# Editing a minibinder against a YbaB/EbfC family protein

The target was a YbaB/EbfC DNA-binding family protein from Nocardioides. Its site ran along a long N-terminal helix and took in a short loop and a helical patch near the C-terminus.

Target sequence: MTMSRLEAVLATIDAQADTALTKLDQAQQFATRSEHLAVEGASADEVAKVTVDGTGQVQSITIDDDVRHLSGAQVAGSVMEALRQAQRRLSYHVEQLGTEIYGPGSPSVQAFSQAYRDRYGYEEDEDR

Starting binder, 79 residues with two main helices: SEDLSEEELEELARALRKLVEFIREELKSLFKKELDRFEKKNKGDDGSFFKQIILRHVYEDPMDEIEKIDENVRELFED

Here is the predicted structure of the unmutated complex.
């Protein structure tokens, strides 16, 4: 081994260590920020709104005060519809967050985004 | 000159392997501390899906990078 080759080895090790640390930081950011996502869904009749976090846990349920003309079964149906929409939108928000942290085309983003879609479905936010 | 004796190259290779092992173990230690922090924050959350996603698809990537360090260094020494 020459000194030139030794310098190349040390530079390679240094670059690999930097890459590992960068990936650990990205992982920490994603785990923390995804857990604290807050994603809302609503029933089509707007009777119910449900908010979920990145773990899929329900954080809040809001029911319109003017539901006295609805049965309990109808209200429960609206809550479940809102939950399912929140979950579909959660998959979109997780993908957007992953792309922000890791960049477009990341294999990690593709993998966990697909897992969320398989579990919760998918629905983009619609601005207009 | 930049040529080293065979004995000098062997000593250098041993020293560099020790350095690589040290760096890898330090990176594994940092990774384990981050995993412990994550597990502590998610204690009682048996939503296994989220934990599995993070462990399998998020934390596996930096761990794989740490494991590559030895492999690439070994290839550089094979000449």
């Amino acid at each position: 081994m020459t000194m030139s080759r030794l310098e190349a080895v040390l530079a390679t090790i240094d670059a690999q260590a930097d890459t590992a640390l960068t990936k650990l930081d990205q992982a920490q950011q994603f785990a923390t920020r995804s857990e604290h996502l807050a994603v809302e869904g609503a029933s089509a009749d707007e009777v119910a709104k449900v908010t979920v976090d990145g773990t899929g846990q329900v954080q809040s349920i809001t029911i319109d005060d003017d539901v006295r003309h609805l049965s309990g079964a109808q209200v429960a149906g609206s809550v479940m519809e809102a939950l399912r929409q929140a979950q579909r939108r959660l998959s979109y928000h997780v993908e957007q967050l992953g792309t922000e942290i890791y960049g477009p085309g990341s294999p990690s983003v593709q993998a966990f985004s697909q897992a969320y879609r398989d579990r919760y479905g998918y629905e983009e936010d619609e601005d207009r | 000159s930049e040529d080293l004796s065979e004995e000098e190259l062997e000593e250098l290779a041993r020293a560099l392997r020790k350095l690589v092992e040290f760096i890898r173990e330090e990176l594994k230690s940092l990774f384990k501390k981050e995993l412990d922090r994550f597990e502590k924050k998610n204690k009682g959350d048996d939503g296994s899906f989220f934990k599995q996603i993070i462990l399998r698809h998020v934390y596996e990537d930096p761990m794989d990078e740490i494991e590559k360090i030895d492999e690439n260094v070994r290839e550089l020494f094979e000449d």

All structures and binding outcomes here were computed rather than measured. In each round a script edited the parent sequence, the best design so far, and edits were carried forward only if the result ranked better.

## Round 1: H57I

Binder His57, in the second helix, lay against target Ala111 and Phe112. With isoleucine, predicted affinity was higher, and H57I entered the parent sequence. Ile57 kept both partners, suggesting that a nonpolar side chain suited this hydrophobic patch better than a polar imidazole.

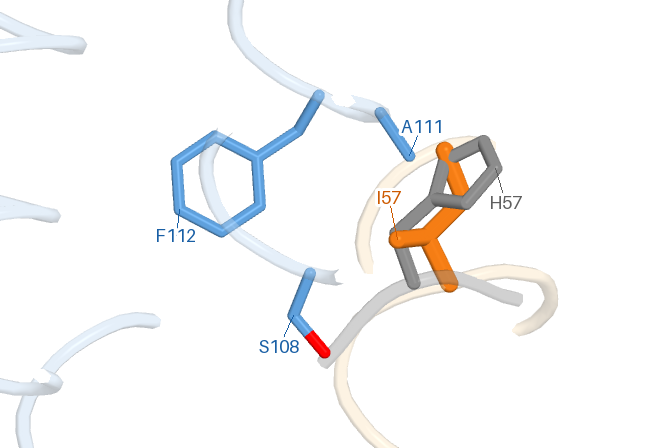
H57I beside target Ser108, Ala111 and Phe112, with the old side chain gray, the new one orange and target residues blue. Dashes in these pictures mark polar contacts in a single prediction; the discussion ignores those that don't recur across predictions.

## Round 2: I23L/L30F

In the binder's first helix, Ile23 grazed target Ala17, and Leu30 grazed target Leu21 and Leu24. The pair ranked far worse. Leu23 met target Leu21 and Phe30 reached target Ala27, Gln28 and Ala31, but the binder shifted and its Val20 left target Ile13. The reshaped helix face probably fitted poorly.

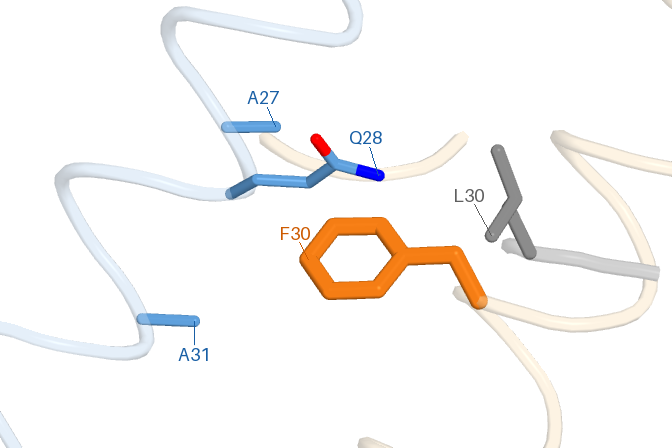
L30F near target Ala27, Gln28 and Ala31, with the old binder overlaid on the new pose.

## Round 3: L9R/F49A

Binder Leu9 touched target Met1, while Phe49 nestled against target Ala115, Tyr116, Arg119 and Tyr120. The modelled interaction got much weaker. Neither replacement held a steady contact, and the binder moved. Losing the aromatic ring was a likely cause, though the edits were not separated.

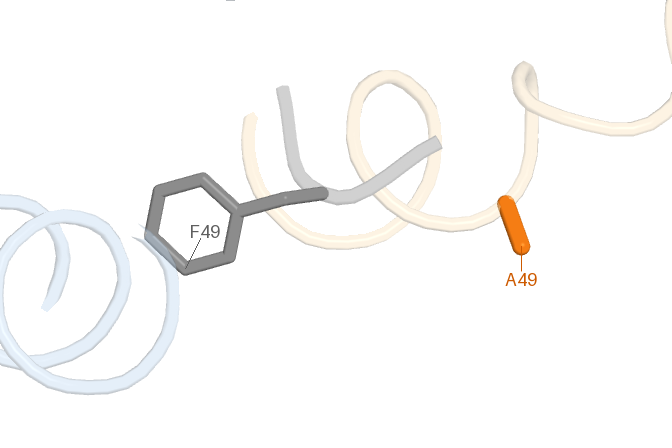
F49A, with the old binder overlaid on the new pose and no target residue close enough to draw.

## Round 4: P62G/I69V

Binder Pro62 rested on target Lys23, Leu24 and Ala27, and Ile69 brushed target Gln16, Ala17 and Ala20. Predicted affinity was far lower. Val69 contacted target Gln16, but Gly62 had no steady partner, and binder Val58 and Tyr59 lost packing. Flexible glycine may have loosened this stretch of helix.

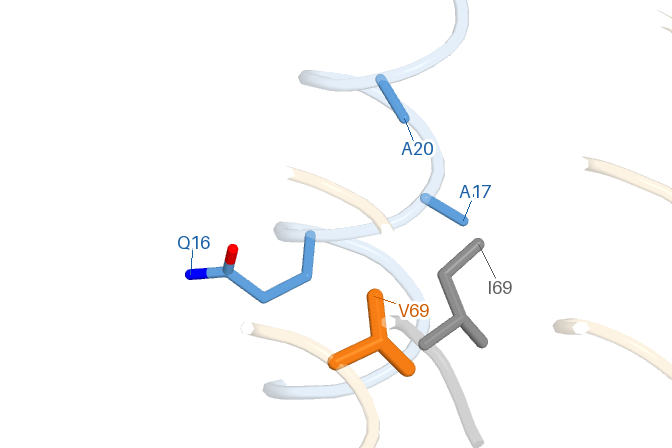
I69V with target Gln16, Ala17 and Ala20.

## Round 5: F50Y/D61M

Binder Phe50 sat against target Glu35 and Thr55, and Asp61 formed a salt bridge with target Lys23. The design came out behind in the prediction. Tyr50 hydrogen-bonded to target Ser34 and the backbone of Ala31 and Glu35, while Met61 turned to target Pro107. Losing the salt bridge may have outweighed the new bonds.

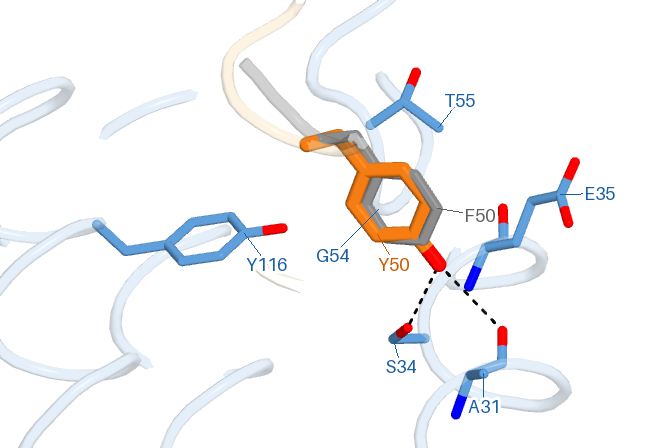
F50Y with target Ala31, Ser34, Glu35, Gly54, Thr55 and Tyr116.

## Round 6: L4K/I66K

Binder Leu4, in a loop, touched target Met3, and Ile66 skimmed target Ala20. The lysines were expected to reduce affinity. Contacts were unchanged and did not explain the result.

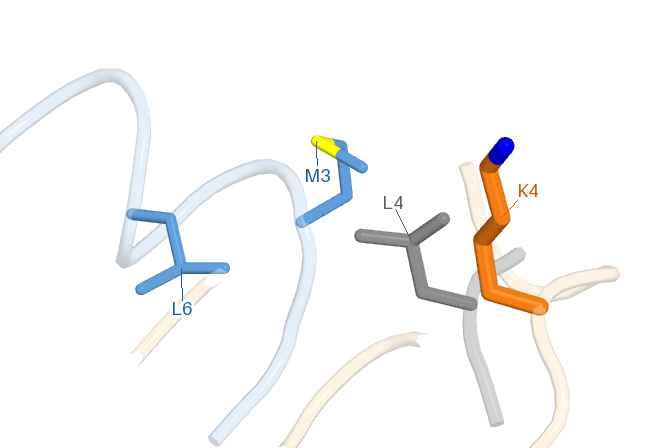
L4K with target Met3 and Leu6.

## Round 7: E34K/L76V

Binder Glu34 leaned on target Gln28, and Leu76 on target Val9 and Thr12. This variant ranked worse. Lys34 added target Leu24 and a hydrogen bond to Gln28, whereas Val76 lost target Thr12. Either the charge reversal or valine's shorter reach could have been responsible.

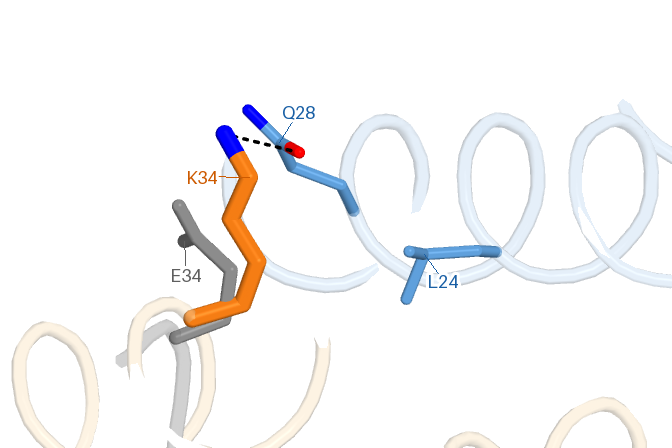
E34K with target Leu24 and Gln28.

## Round 8: L4F/L76F

Binder Leu4 contacted target Met3, and Leu76 covered target Val9 and Thr12. Predicted affinity was essentially unchanged, so the parent sequence stayed. Both rings kept those partners, and Phe76 showed a backbone hydrogen bond to target Arg5. Both positions apparently had room for an aromatic.

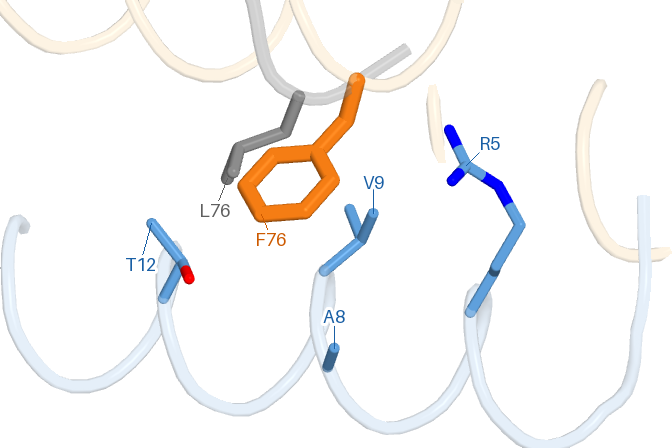
L76F with target Arg5, Ala8, Val9 and Thr12.

## Round 9: V58M/D61N

Binder Val58 fitted against target Ala27, Phe30 and Phe112, and Asp61 paired with target Lys23. The modelled interaction got weaker. Met58 traded the target's rings for its Gln28, and Asn61 traded the salt bridge for a hydrogen bond to target Ser108. Either loss plausibly contributed.

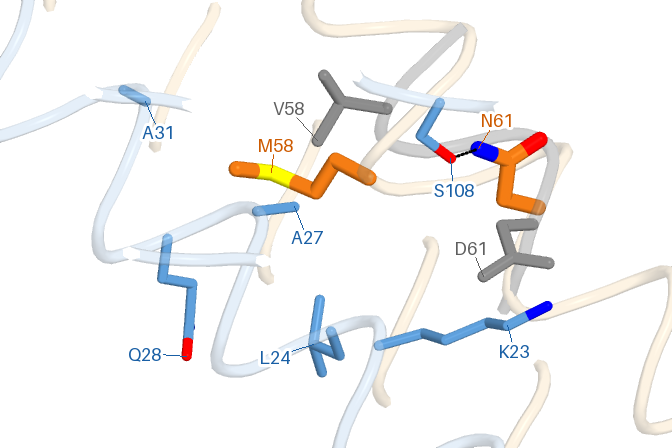
V58M/D61N near target Lys23, Ala27, Gln28 and Ser108, with the old binder overlaid on the new pose.

## Round 10: E34L/K41R

Binder Glu34 touched target Gln28, while Lys41 just reached target Glu35. Predicted affinity was lower. Leu34 moved to target Ala31, and Arg41 formed salt bridges with target Glu35 and Asp53. These perhaps failed to make up for leaving Gln28.

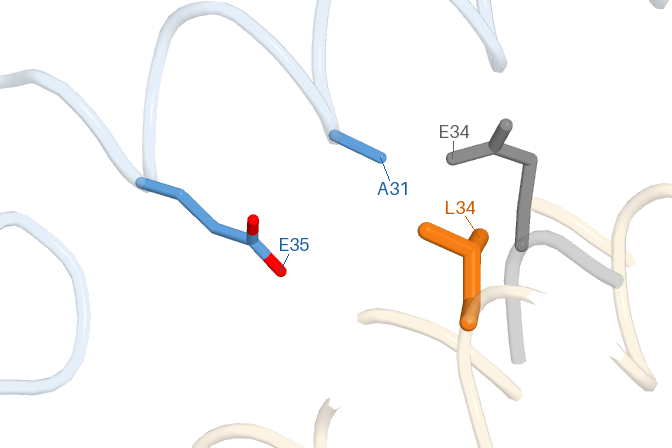
E34L near target Ala31 and Glu35, with the old binder overlaid on the new pose.

## Round 11: L9R/D61M

Binder Leu9 lay on target Met1, and Asp61 bridged to target Lys23. The pair came out far behind in the prediction. Arg9 only grazed Met1, Met61 settled on target Pro107 and Ser108, and binder Val58 left target Phe112. Lost hydrophobic packing probably compounded the lost charge pair.

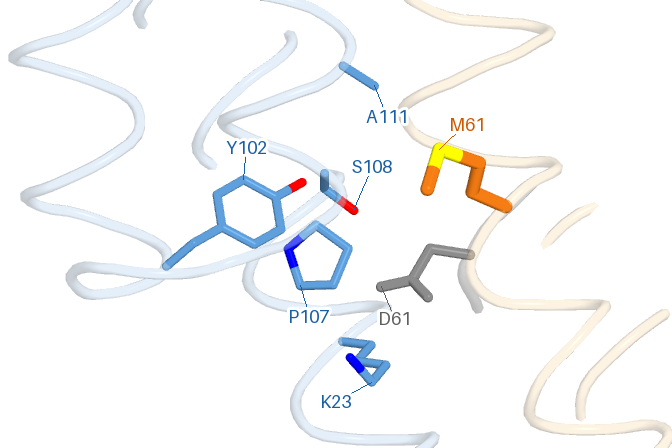
D61M with target Lys23, Tyr102, Pro107, Ser108 and Ala111.

## Round 12: F49E/D61E

Binder Phe49 occupied the patch around target Tyr116 and Tyr120, and Asp61 engaged target Lys23. The design ranked much worse. Glu49 held no steady contact, and the binder shifted, bringing its Phe50 onto target Ala115 and Tyr116. Glu61 hydrogen-bonded to target Ser108 without the salt bridge. A carboxylate was probably a poor substitute for the Phe49 ring.

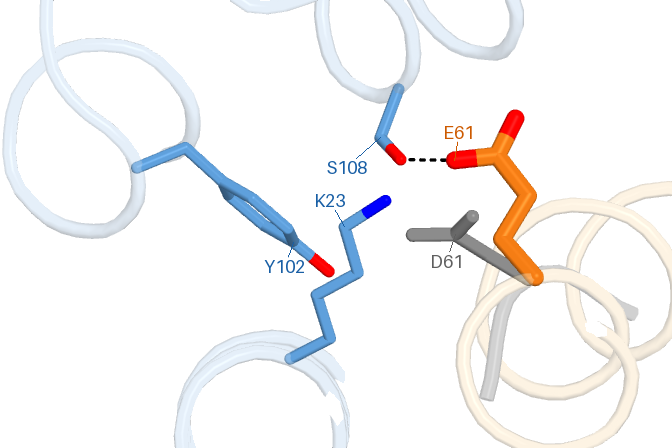
D61E with target Lys23, Tyr102 and Ser108.

## Round 13: E2M/I57Y

Binder Glu2 brushed target Met3, and Ile57 sat on target Ala111 and Phe112. The edits were expected to reduce affinity. Met2 found no steady partner, while Tyr57 kept its contacts and added a backbone hydrogen bond to target Ser108. A polar ring may again have fitted less well than isoleucine.

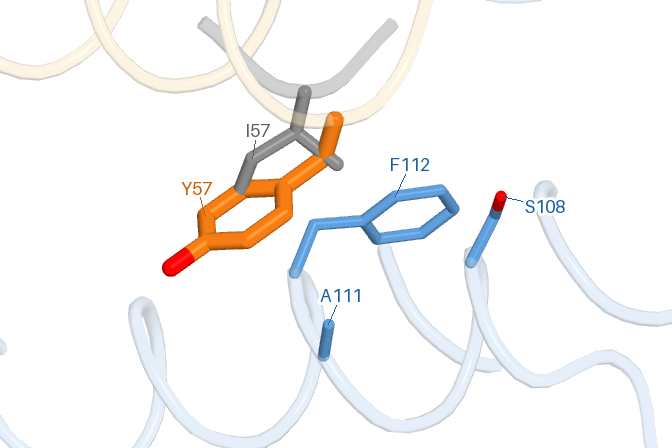
I57Y with target Ser108, Ala111 and Phe112.

## Round 14: K51M

Binder Lys51, in the second helix, had no lasting target contact. Methionine ranked worse. It had none either, and although packing was gained elsewhere, the contacts left the outcome unexplained.

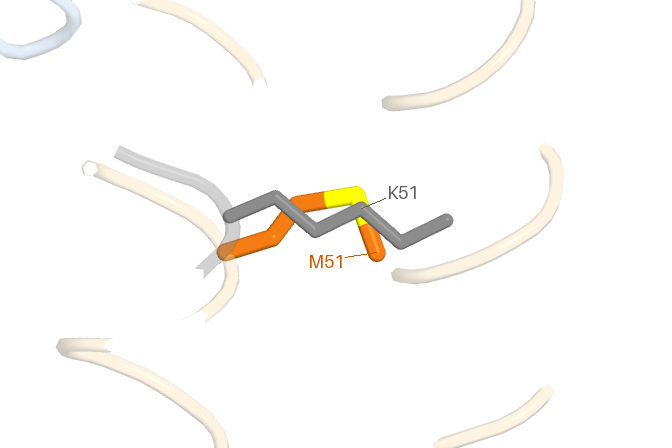
K51M, with no target residue close enough to draw.

## Round 15: E34H/E65N

Binder Glu34 touched target Gln28, while Glu65 spanned target Thr19, Ala20 and Lys23, forming a salt bridge with the lysine. The modelled interaction weakened. His34 added target Leu24, but Asn65 retained only packing against Lys23. Reduced coverage of the target helix may have mattered.

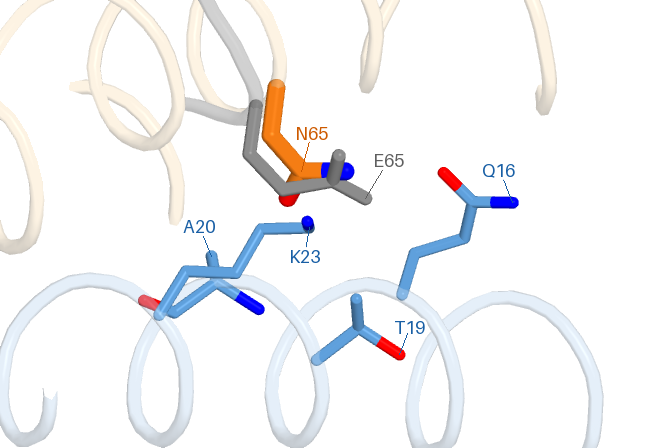
E65N with target Gln16, Thr19, Ala20 and Lys23.

## Round 16: P62Y

Binder Pro62 lay against target Lys23, Leu24 and Ala27. Tyrosine came out behind in the prediction. It kept Leu24 and reached target Ala20 but lost the others, suggesting that compact proline fitted this spot better.

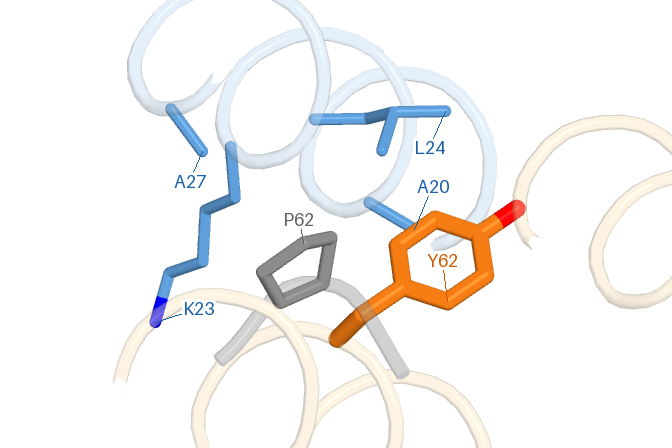
P62Y with target Ala20, Lys23, Leu24 and Ala27.

## Round 17: D61E/E65W

Binder Asp61 and Glu65 both formed salt bridges with target Lys23, and Glu65 also touched target Thr19 and Ala20. Predicted affinity was higher, and both edits joined the parent sequence. Glu61 kept its bridge while hydrogen-bonding to target Ser108. Trp65 covered target Gln16, Thr19, Ala20 and Lys23 and hydrogen-bonded to the Gln16 backbone. Broader packing beside a retained charge pair probably helped, though neither edit was tested alone.

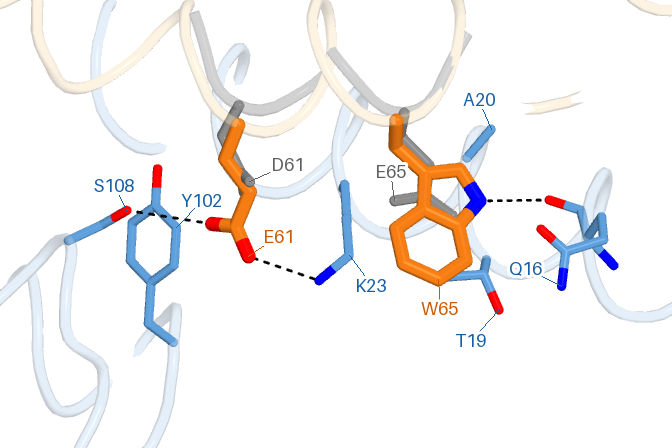
D61E/E65W with target Gln16, Thr19, Ala20, Lys23, Tyr102 and Ser108.

## Round 18: K43P/L76Y

Binder Lys43, in the connecting loop, had no steady partner. Leu76 touched target Val9 and Thr12 and made a backbone hydrogen bond to Arg5. The pair ranked better and was carried forward. Tyr76 kept the packing without that bond, Pro43 stayed off the interface, and binder Ile53 gained target Phe112. A stiffer loop or the larger side chain could have helped.

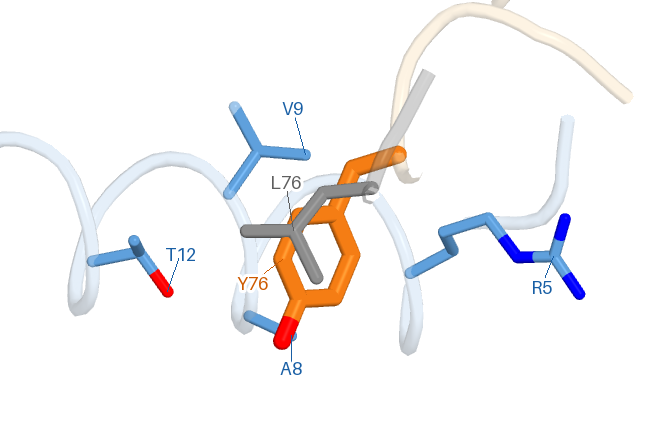
L76Y with target Arg5, Ala8, Val9 and Thr12.

## Round 19: I23L/L27V

Binder Ile23 lightly touched target Ile13 and Ala17, and Leu27 rested on target Ala20 and Leu21. Predicted affinity was lower. The binder shifted, placing Leu23 on target Leu21 and Val27 on target Leu24, while its Val20 and Phe31 lost their partners. As in round 2, which shared I23L, repacking apparently unsettled the first helix.

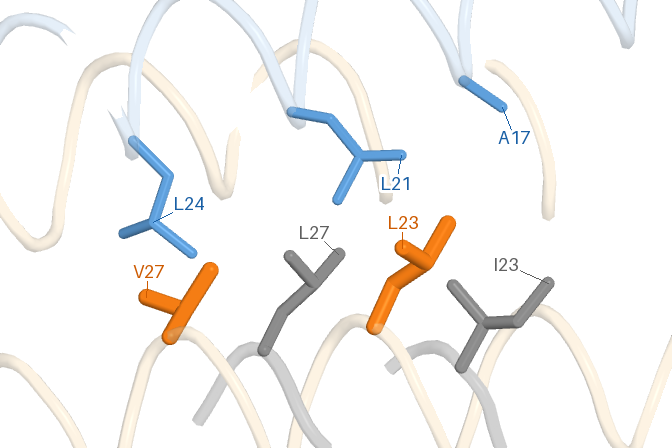
I23L/L27V near target Ala17, Leu21 and Leu24, with the old binder overlaid on the new pose.

## The final design

The best design came from round 18. It carried K43P/H57I/D61E/E65W/L76Y and ranked far better than the start, with a confidently predicted interface.

Final sequence: SEDLSEEELEELARALRKLVEFIREELKSLFKKELDRFEKKNPGDDGSFFKQIILRIVYEEPMDWIEKIDENVREYFED

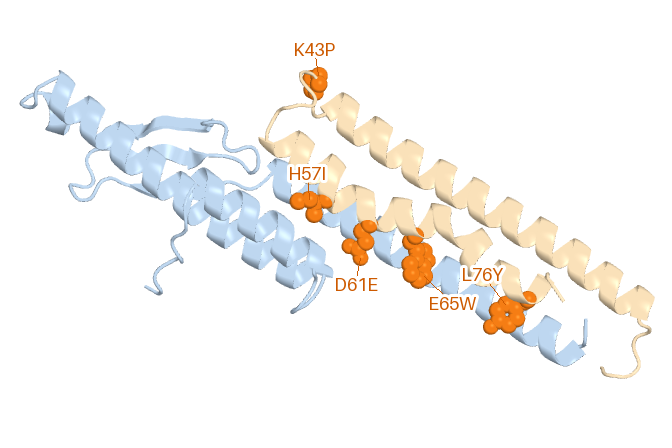
The final complex, with the target pale blue, the binder pale orange and side chains that differ from the start as orange spheres.

## What this target wants from a binder

The predictions favored a largely hydrophobic face built from two helices. On the binder's first, Leu16, Val20, Leu27 and Phe31 followed the target's nonpolar stripe from Leu6 to Leu24. On its second, they favored aromatic Phe49 against target Tyr116 and Tyr120, branched aliphatic Ile57 and Val58 around target Phe112, and compact Pro62 against target Leu24 and Ala27.

They also favored an acid at binder position 61 paired with target Lys23, a broad tryptophan at 65 over target Gln16 to Lys23, and a side chain at 76 large enough to reach target Val9 and Thr12. These preferences rested mostly on paired edits, so individual credit remained uncertain.

The changes to avoid were those found in the largest predicted losses: removing binder Phe49, placing arginine at 9 or glycine at 62, and reshaping the first helix with I23L/L30F. Every design that broke the salt bridge from binder position 61 or replaced binder Glu34 also fell behind in the prediction, even when it gained hydrogen bonds or other salt bridges.